# Mutating a minibinder against L-fuculose phosphate aldolase

The target is a bacterial L-fuculose phosphate aldolase. The site spans its N-terminus, several short strands and neighboring loops, including a proline-rich stretch. The binder is a helical protein of 92 residues.

Target sequence: MPVDLAPREDLIALGRLAGRRGFLWGTGGNLSVRRSEAHFLITERGTTLDQLDAQNLVLCPLRGGPGEPPEASSEIQLHRHIYQRRPDVRCIIHLSPLYTTMVSCTDLELPTDLVPETALYLGQIARVPYIQPGTDELGRAVAEALGDDRYVVIMTNHGAVTVGDSSLTAFRRMETLEFLCRMVVMARAAGLTLRGMGPEAVEALRRSVYGAGN

Starting binder: MSEAERAEAEVERRYERLMRAMERHDEDFRQAVLEMVNLAEEADSEERRERKLERLRRYLRPQLEDEEEAERIYQAALALARAMVRLRRARR

In silico complex, binder last:
Amino acid sequence: MPVDLAPREDLIALGRLAGRRGFLWGTGGNLSVRRSEAHFLITERGTTLDQLDAQNLVLCPLRGGPGEPPEASSEIQLHRHIYQRRPDVRCIIHLSPLYTTMVSCTDLELPTDLVPETALYLGQIARVPYIQPGTDELGRAVAEALGDDRYVVIMTNHGAVTVGDSSLTAFRRMETLEFLCRMVVMARAAGLTLRGMGPEAVEALRRSVYGAGN
Amino acid sequence: MSEAERAEAEVERRYERLMRAMERHDEDFRQAVLEMVNLAEEADSEERRERKLERLRRYLRPQLEDEEEAERIYQAALALARAMVRLRRARR
Repeated sequence: MPVDLAPREDLIALGRLAGRRGFLWGTGGNLSVRRSEAHFLITERGTTLDQLDAQNLVLCPLRGGPGEPPEASSEIQLHRHIYQRRPDVRCIIHLSPLYTTMVSCTDLELPTDLVPETALYLGQIARVPYIQPGTDELGRAVAEALGDDRYVVIMTNHGAVTVGDSSLTAFRRMETLEFLCRMVVMARAAGLTLRGMGPEAVEALRRSVYGAGN
Repeated sequence: MSEAERAEAEVERRYERLMRAMERHDEDFRQAVLEMVNLAEEADSEERRERKLERLRRYLRPQLEDEEEAERIYQAALALARAMVRLRRARR
């Protein structure tokens, strides 16, 4: 039976990688991948993500509606709203790594020009206010905050969402975000002042990696 | 023919029946149904398999205005899933 197994295998590998990076806590977090223009695969509610297998995945229509699987993540609307708004997004990661979650509980600013990777991978980081998890309202707010051209949202008192045109890109953004949050928190605790590269250096870096004219 | 060879032939027949039942639908729909059948046949218990198949029934019902067509597709998918489970058991 010809079924493309790559999307489910990508999610399983993502969950294991998140576990190895220490990004997982309890049964929090949820992962999804776009399966087609009309469907996505999402993790089941209550899943331990670094023990994910095919049994913990649910195929969901993009439109939603009657017959929606109750086994899907309680935050399915967050994923659906993003996929509906952003046809370029093929993977969505919602996790609550320690330093990112700590920042979500503060007003700390996150300069992204600290190292080349934070400048290249994060773009403009959006934030949304606290909205009850599992609600349609949260999903709408996150999708709106991502807009047409952002990739990272910090959800106040909750954690973060990263998106990508592949599972690797979405995960790279999550791990880079956690790295940035850790740098900022630790620098604050140590009394250090972080100095960024500055806008000219960032522009030159982006030109060298993405080419002229973009 | 061996038990595994007979099971393989049955899987092929059930696959062809399911594909014929869905032939008027687009590739996205057919692939979604096949994905759900595959998730059901790979289930590690009869309880989990039943949940995956009920999920498929819930998927089909709102997608199709014709309830008889939805039931025909569901029954063909169920038969394919069962045939695939038998094949897996025959190979082991």

All structures and binding outcomes here are computed, and none is measured. Each round mutates the best design so far and is compared with it.

## Round 1: aspartate 28 to histidine, leucine 34 to isoleucine

Binder Asp28 grazes target Ser36 through His39, and binder Leu34 rests on target Met1. The predicted effect on binding is strongly detrimental. His28 meets target Ser36 and Ala38, and Ile34 retains Met1, but binder Val37 loses Met1 and binder Asn38 trades its hydrogen bond to target Arg8 for the Met1 backbone. Disturbed N-terminal packing may be responsible. The starting design stays.

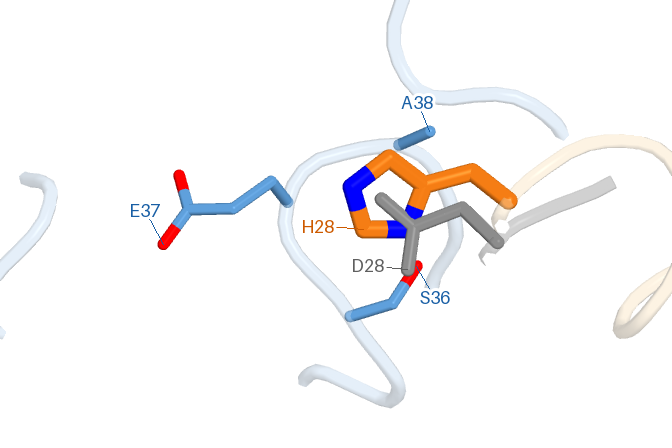
Aspartate 28 to histidine beside target Ser36, Glu37 and Ala38, with the old side chain gray, the new one orange and target residues blue. In every panel, a dashed line is a polar contact in that particular model; the discussion ignores those that don't recur across predictions.

## Round 2: leucine 34 to alanine, glutamate 35 to lysine

Binder Leu34 touches target Met1, while binder Glu35 forms salt bridges with target Arg8 and Arg35. The pair is predicted to be highly detrimental to binding and is discarded. No reliable bound arrangement emerges. Positive charge facing the arginines is a plausible cause, as is lost leucine packing.

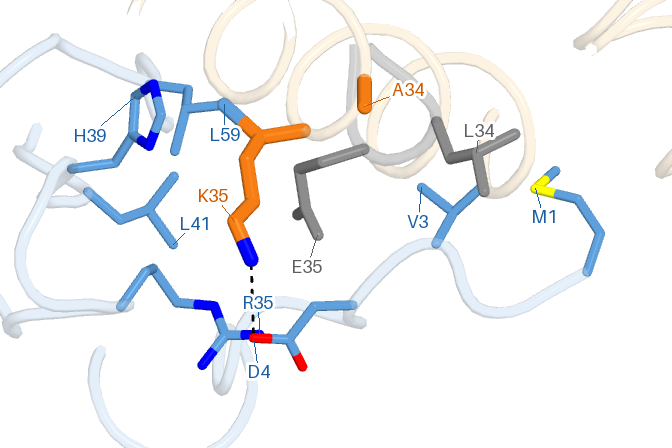
Leucine 34 to alanine and glutamate 35 to lysine near target Met1, Arg35 and Leu59.

## Round 3: arginine 55 to asparagine

Binder Arg55 forms salt bridges with target Glu44 and Glu71 and lies against Pro69. The mutation strongly favors modelled binding and is carried forward. Asn55 keeps Pro69 and hydrogen-bonds to Glu71. Binder Arg48 now pairs with target Glu44, binder Asp44 reaches target Gln55, and binder Arg58 releases Glu71. A shorter polar residue may relieve crowding among the binder's positive side chains.

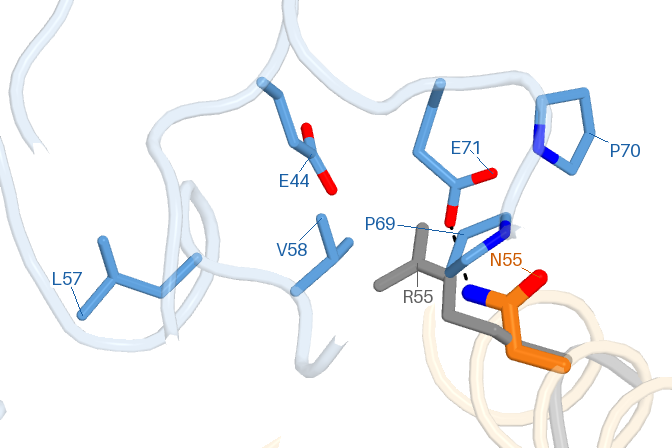
Arginine 55 to asparagine among target Glu44, Pro69 and Glu71.

## Round 4: glutamate 42 to aspartate, arginine 48 to isoleucine

Binder Glu42 pairs with target Arg8, and binder Arg48 engages target Glu44 and the Gln55 backbone. The computed verdict is beneficial, and both mutations are kept. Asp42 only brushes target Arg8 and Ala54, while Ile48 lies against Gln55. Nonpolar packing may help, but with salt bridges lost, the contacts do not readily explain the gain.

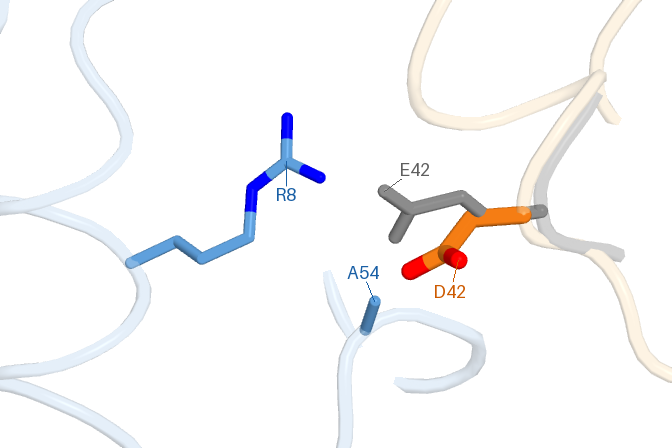
Glutamate 42 to aspartate beside target Arg8 and Ala54.

## Round 5: glutamate 35 to isoleucine, arginine 58 to serine

Binder Glu35 bridges target Arg8 and Arg35, and binder Arg58 covers target Gly67 and Pro70. Here the pair lowers predicted binding and is dropped. Ile35 touches only target Arg35, and Ser58 only Gly67. Lost charge pairing and reduced loop coverage could each contribute.

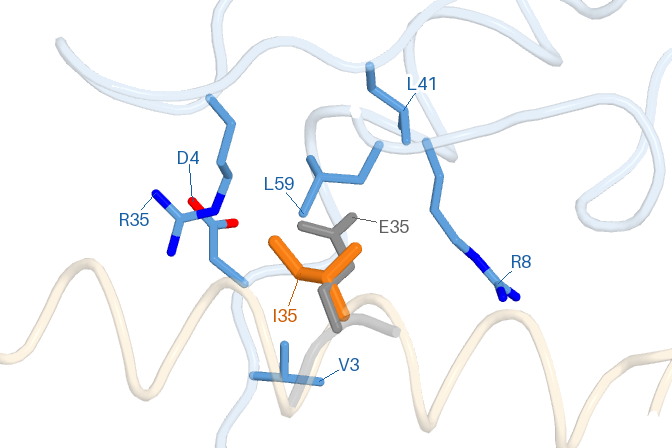
Glutamate 35 to isoleucine near target Arg8, Arg35 and Leu59.

## Round 6: asparagine 38 to serine, proline 62 to alanine

Binder Asn38 hydrogen-bonds to target Arg8, and binder Pro62 contacts target Pro66 and Gly67. The predicted effect on binding is favorable, and both mutations are retained. Ser38 preserves the hydrogen bond and adds target Val3. Ala62 keeps Pro66, which binder Arg58 now also reaches. Serine may fit more closely, or alanine may steady the helix.

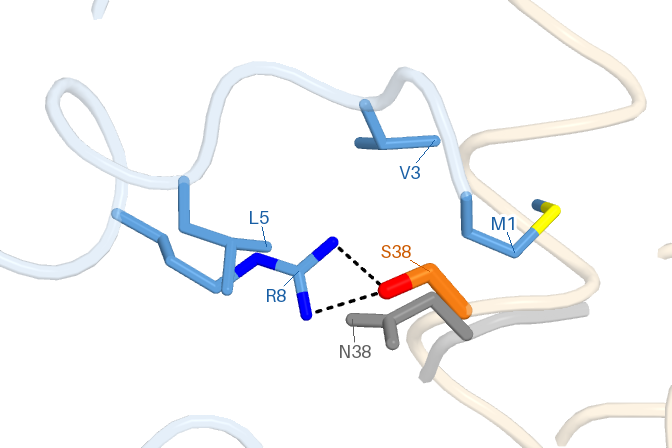
Asparagine 38 to serine beside target Met1, Val3 and Arg8.

## Round 7: glutamate 35 to arginine, tyrosine 59 to alanine

Binder Glu35 pairs with target Arg8 and Arg35, while binder Tyr59 packs against and hydrogen-bonds to target His39. These mutations are predicted to harm binding severely and are not kept. The binder finds no dependable placement. Charge repulsion and loss of the aromatic ring are both plausible causes.

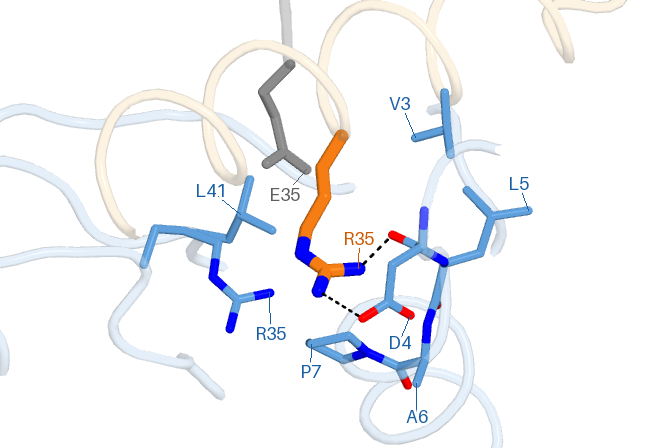
Glutamate 35 to arginine near target Val3, Asp4 and Arg35.

## Round 8: tyrosine 59 to proline

Binder Tyr59 holds target His39 through packing and a hydrogen bond. The mutation strongly disfavors modelled binding and is discarded. Pro59 touches target Gly67 instead, and binder Arg58 loses target Pro66 and Pro70. Losing His39 probably matters, although proline may also distort the helix.

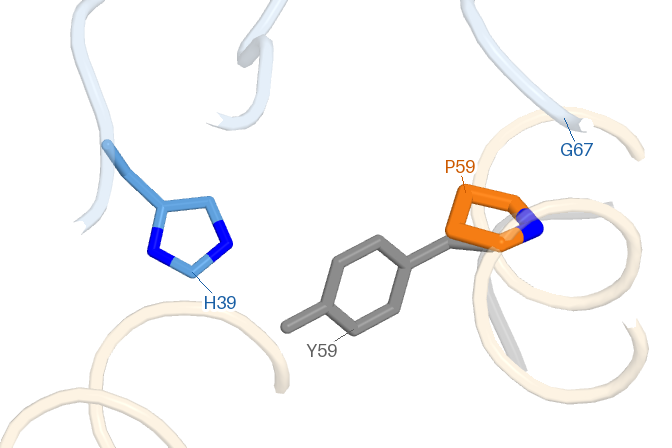
Tyrosine 59 to proline near target His39 and Gly67.

## Round 9: arginine 51 to lysine

Binder Arg51 forms salt bridges with target Glu44 and Glu71. The computed verdict is essentially neutral, so arginine stays. Lys51 merely rests against Glu71, suggesting that these bridges are dispensable, at least while the positive charge remains.

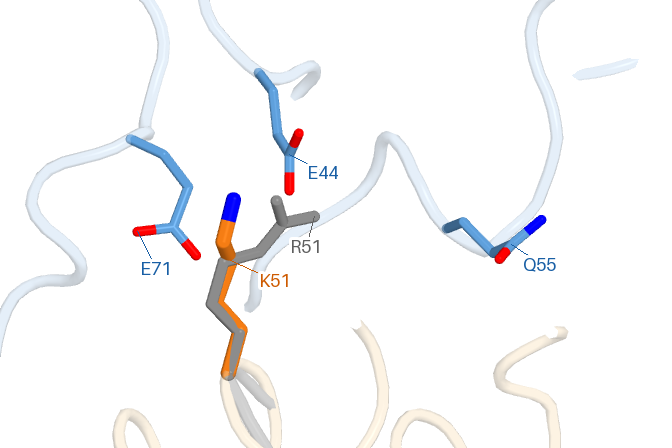
Arginine 51 to lysine among target Glu44, Gln55 and Glu71.

## Round 10: alanine 4 to valine, aspartate 44 to phenylalanine

Binder Ala4 has no consistent target contact. Binder Asp44, in a loop, hydrogen-bonds to target Gln55 and sits near the like-charged target Asp53. Here predicted binding holds about steady, and neither mutation is adopted. Val4 also lacks a partner, while Phe44 keeps the packing and a backbone hydrogen bond with Gln55. Those contacts apparently do not require aspartate.

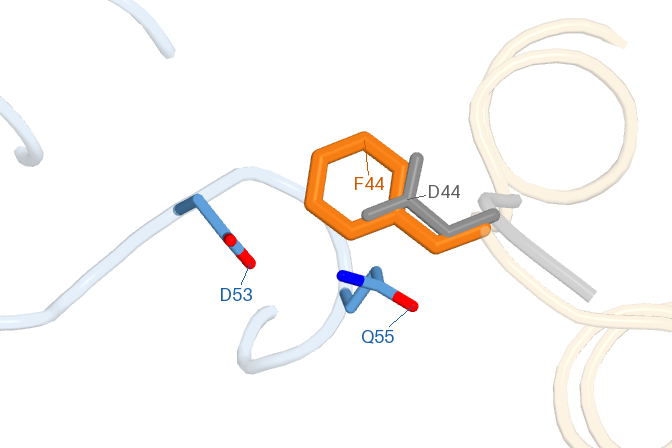
Aspartate 44 to phenylalanine beside target Asp53 and Gln55.

## Round 11: lysine 52 to histidine, tyrosine 59 to methionine

Binder Lys52 pairs with target Glu44 and hydrogen-bonds to the backbone of target Gln55 and Leu57. Binder Tyr59 engages target His39. The predicted effect on binding is very unfavorable, and the pair is dropped. His52 bonds only to the target Ala54 backbone, and Met59 scarcely reaches His39. Either loss of polar contacts could explain the decline.

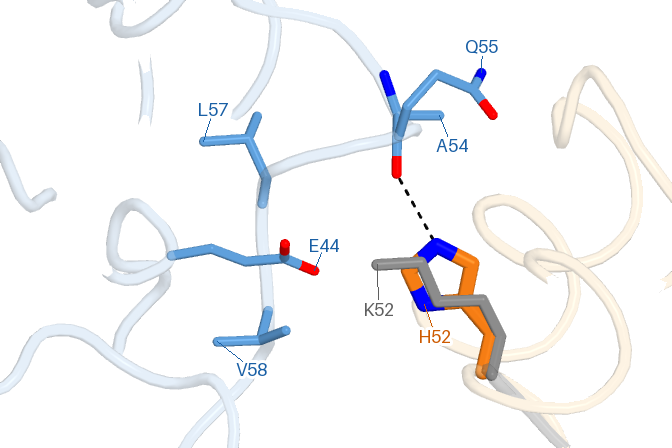
Lysine 52 to histidine near target Glu44, Ala54, Gln55 and Leu57.

## Round 12: asparagine 55 to valine

Binder Asn55 touches target Pro69 and hydrogen-bonds to Glu71. Valine is predicted to be detrimental to binding, so asparagine stays. Val55 keeps Pro69 but loses the hydrogen bond. Binder Arg58 shifts to Glu71, and both it and binder Ala62 leave target Pro66. Alongside round 3, this suggests that position 55 needs polarity as well as compactness.

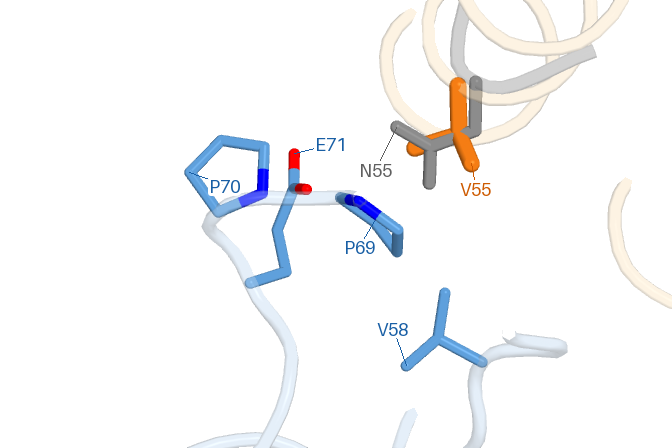
Asparagine 55 to valine beside target Pro69, Pro70 and Glu71.

## Round 13: lysine 52 to glutamate, arginine 58 to valine

Binder Lys52 links target Glu44, Gln55 and Leu57, while binder Arg58 spans target Pro66, Gly67 and Pro70. The pair strongly disfavors modelled binding and is discarded. Glu52 loses those links and approaches target Glu71, while Val58 retains only Gly67. Repulsion probably compounds the lost contacts.

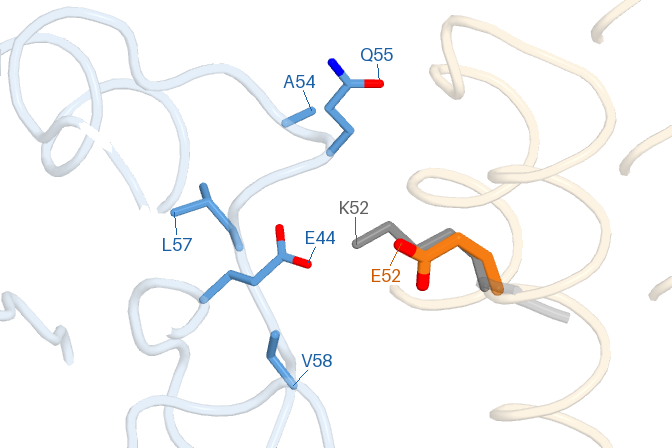
Lysine 52 to glutamate near target Glu44, Gln55 and Leu57.

## Round 14: aspartate 28 to histidine, aspartate 44 to glutamate

Binder Asp28 touches target Ala38, and binder Asp44 engages target Gln55 near Asp53. The computed verdict is little change, and neither mutation is kept. His28 adds target Ser36, and Glu44 preserves most of the aspartate's contacts. This tolerance of histidine hints that Ile34 caused the loss in round 1, although the surrounding design differs.

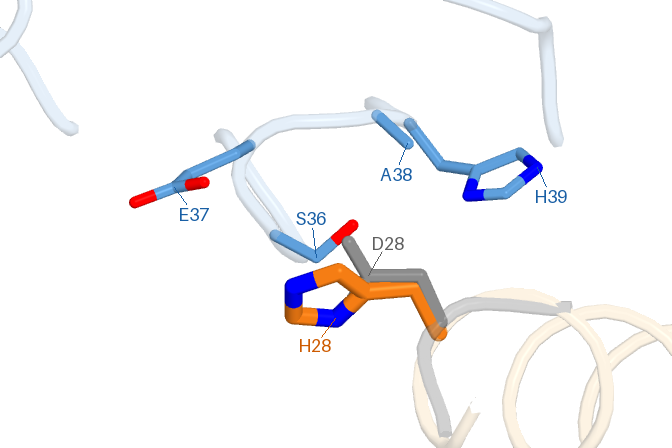
Aspartate 28 to histidine near target Ser36, Ala38 and His39.

## Round 15: leucine 34 to methionine, glutamine 63 to aspartate

Binder Leu34 lies against target Met1, while binder Gln63 has no lasting target partner. Here predicted binding stays about level, and the best design so far is unchanged. Met34 keeps Met1, and Asp63 makes no stable contact. Flexible, nonpolar methionine appears able to replace leucine.

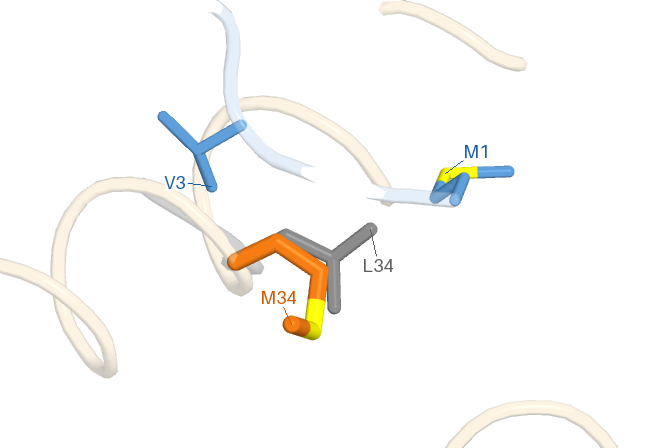
Leucine 34 to methionine beside target Met1 and Val3.

## Round 16: lysine 52 to serine, methionine 84 to valine

Binder Lys52 engages target Glu44, Gln55 and Leu57, and binder Met84 contacts target Met1. The predicted effect on binding is detrimental, and both mutations are dropped. Neither replacement holds a target contact, and binder Leu34 also loses Met1. Both are probably too short, though their effects cannot be separated.

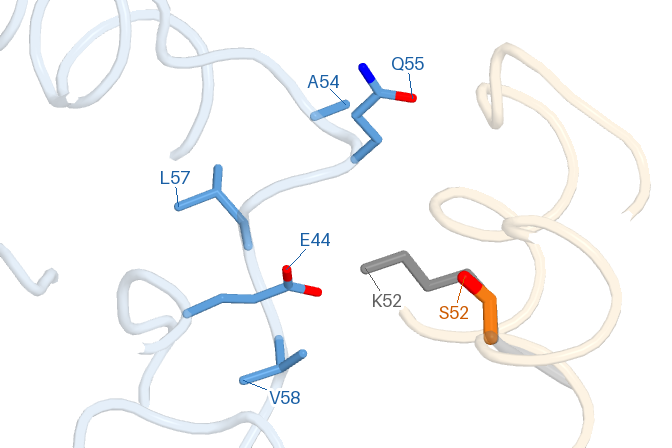
Lysine 52 to serine near target Glu44, Gln55 and Leu57.

## What this target wants from a binder

The best design overall comes from round 6 and carries Ser38, Asp42, Ile48, Asn55 and Ala62. Its modelled interface is confident, and it is predicted to bind far better than the starting design.

Final binder: MSEAERAEAEVERRYERLMRAMERHDEDFRQAVLEMVSLAEDADSEEIRERKLENLRRYLRAQLEDEEEAERIYQAALALARAMVRLRRARR

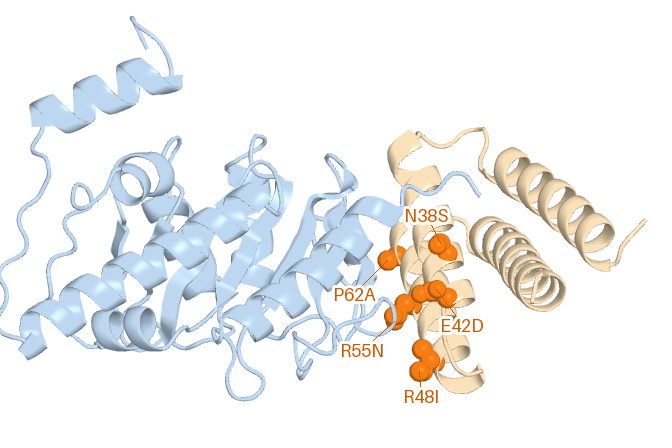
The final complex, with the target pale blue, the binder pale orange and side chains that differ from the start as orange spheres.

The clearest evidence comes from single mutations. The predictions favor a compact polar residue at binder position 55, hydrogen-bonding to target Glu71, and tyrosine at 59 against target His39.

Paired mutations suggest keeping binder Glu35 opposite target Arg8 and Arg35, binder Lys52 at target Glu44 and the nearby backbone, and binder Arg58 along the proline-rich loop. They also support leucine or methionine at binder position 34 and methionine at 84 around target Met1. Binder Ser38 with Ala62, and Asp42 with Ile48, are favored as pairs, while positions 28, 44 and 51 tolerate some variation.

The predictions argue against arginine or valine at binder position 55, proline at 59 and, less directly, charge reversal at 35 or 52. Extra salt bridges alone are not expected to improve binding.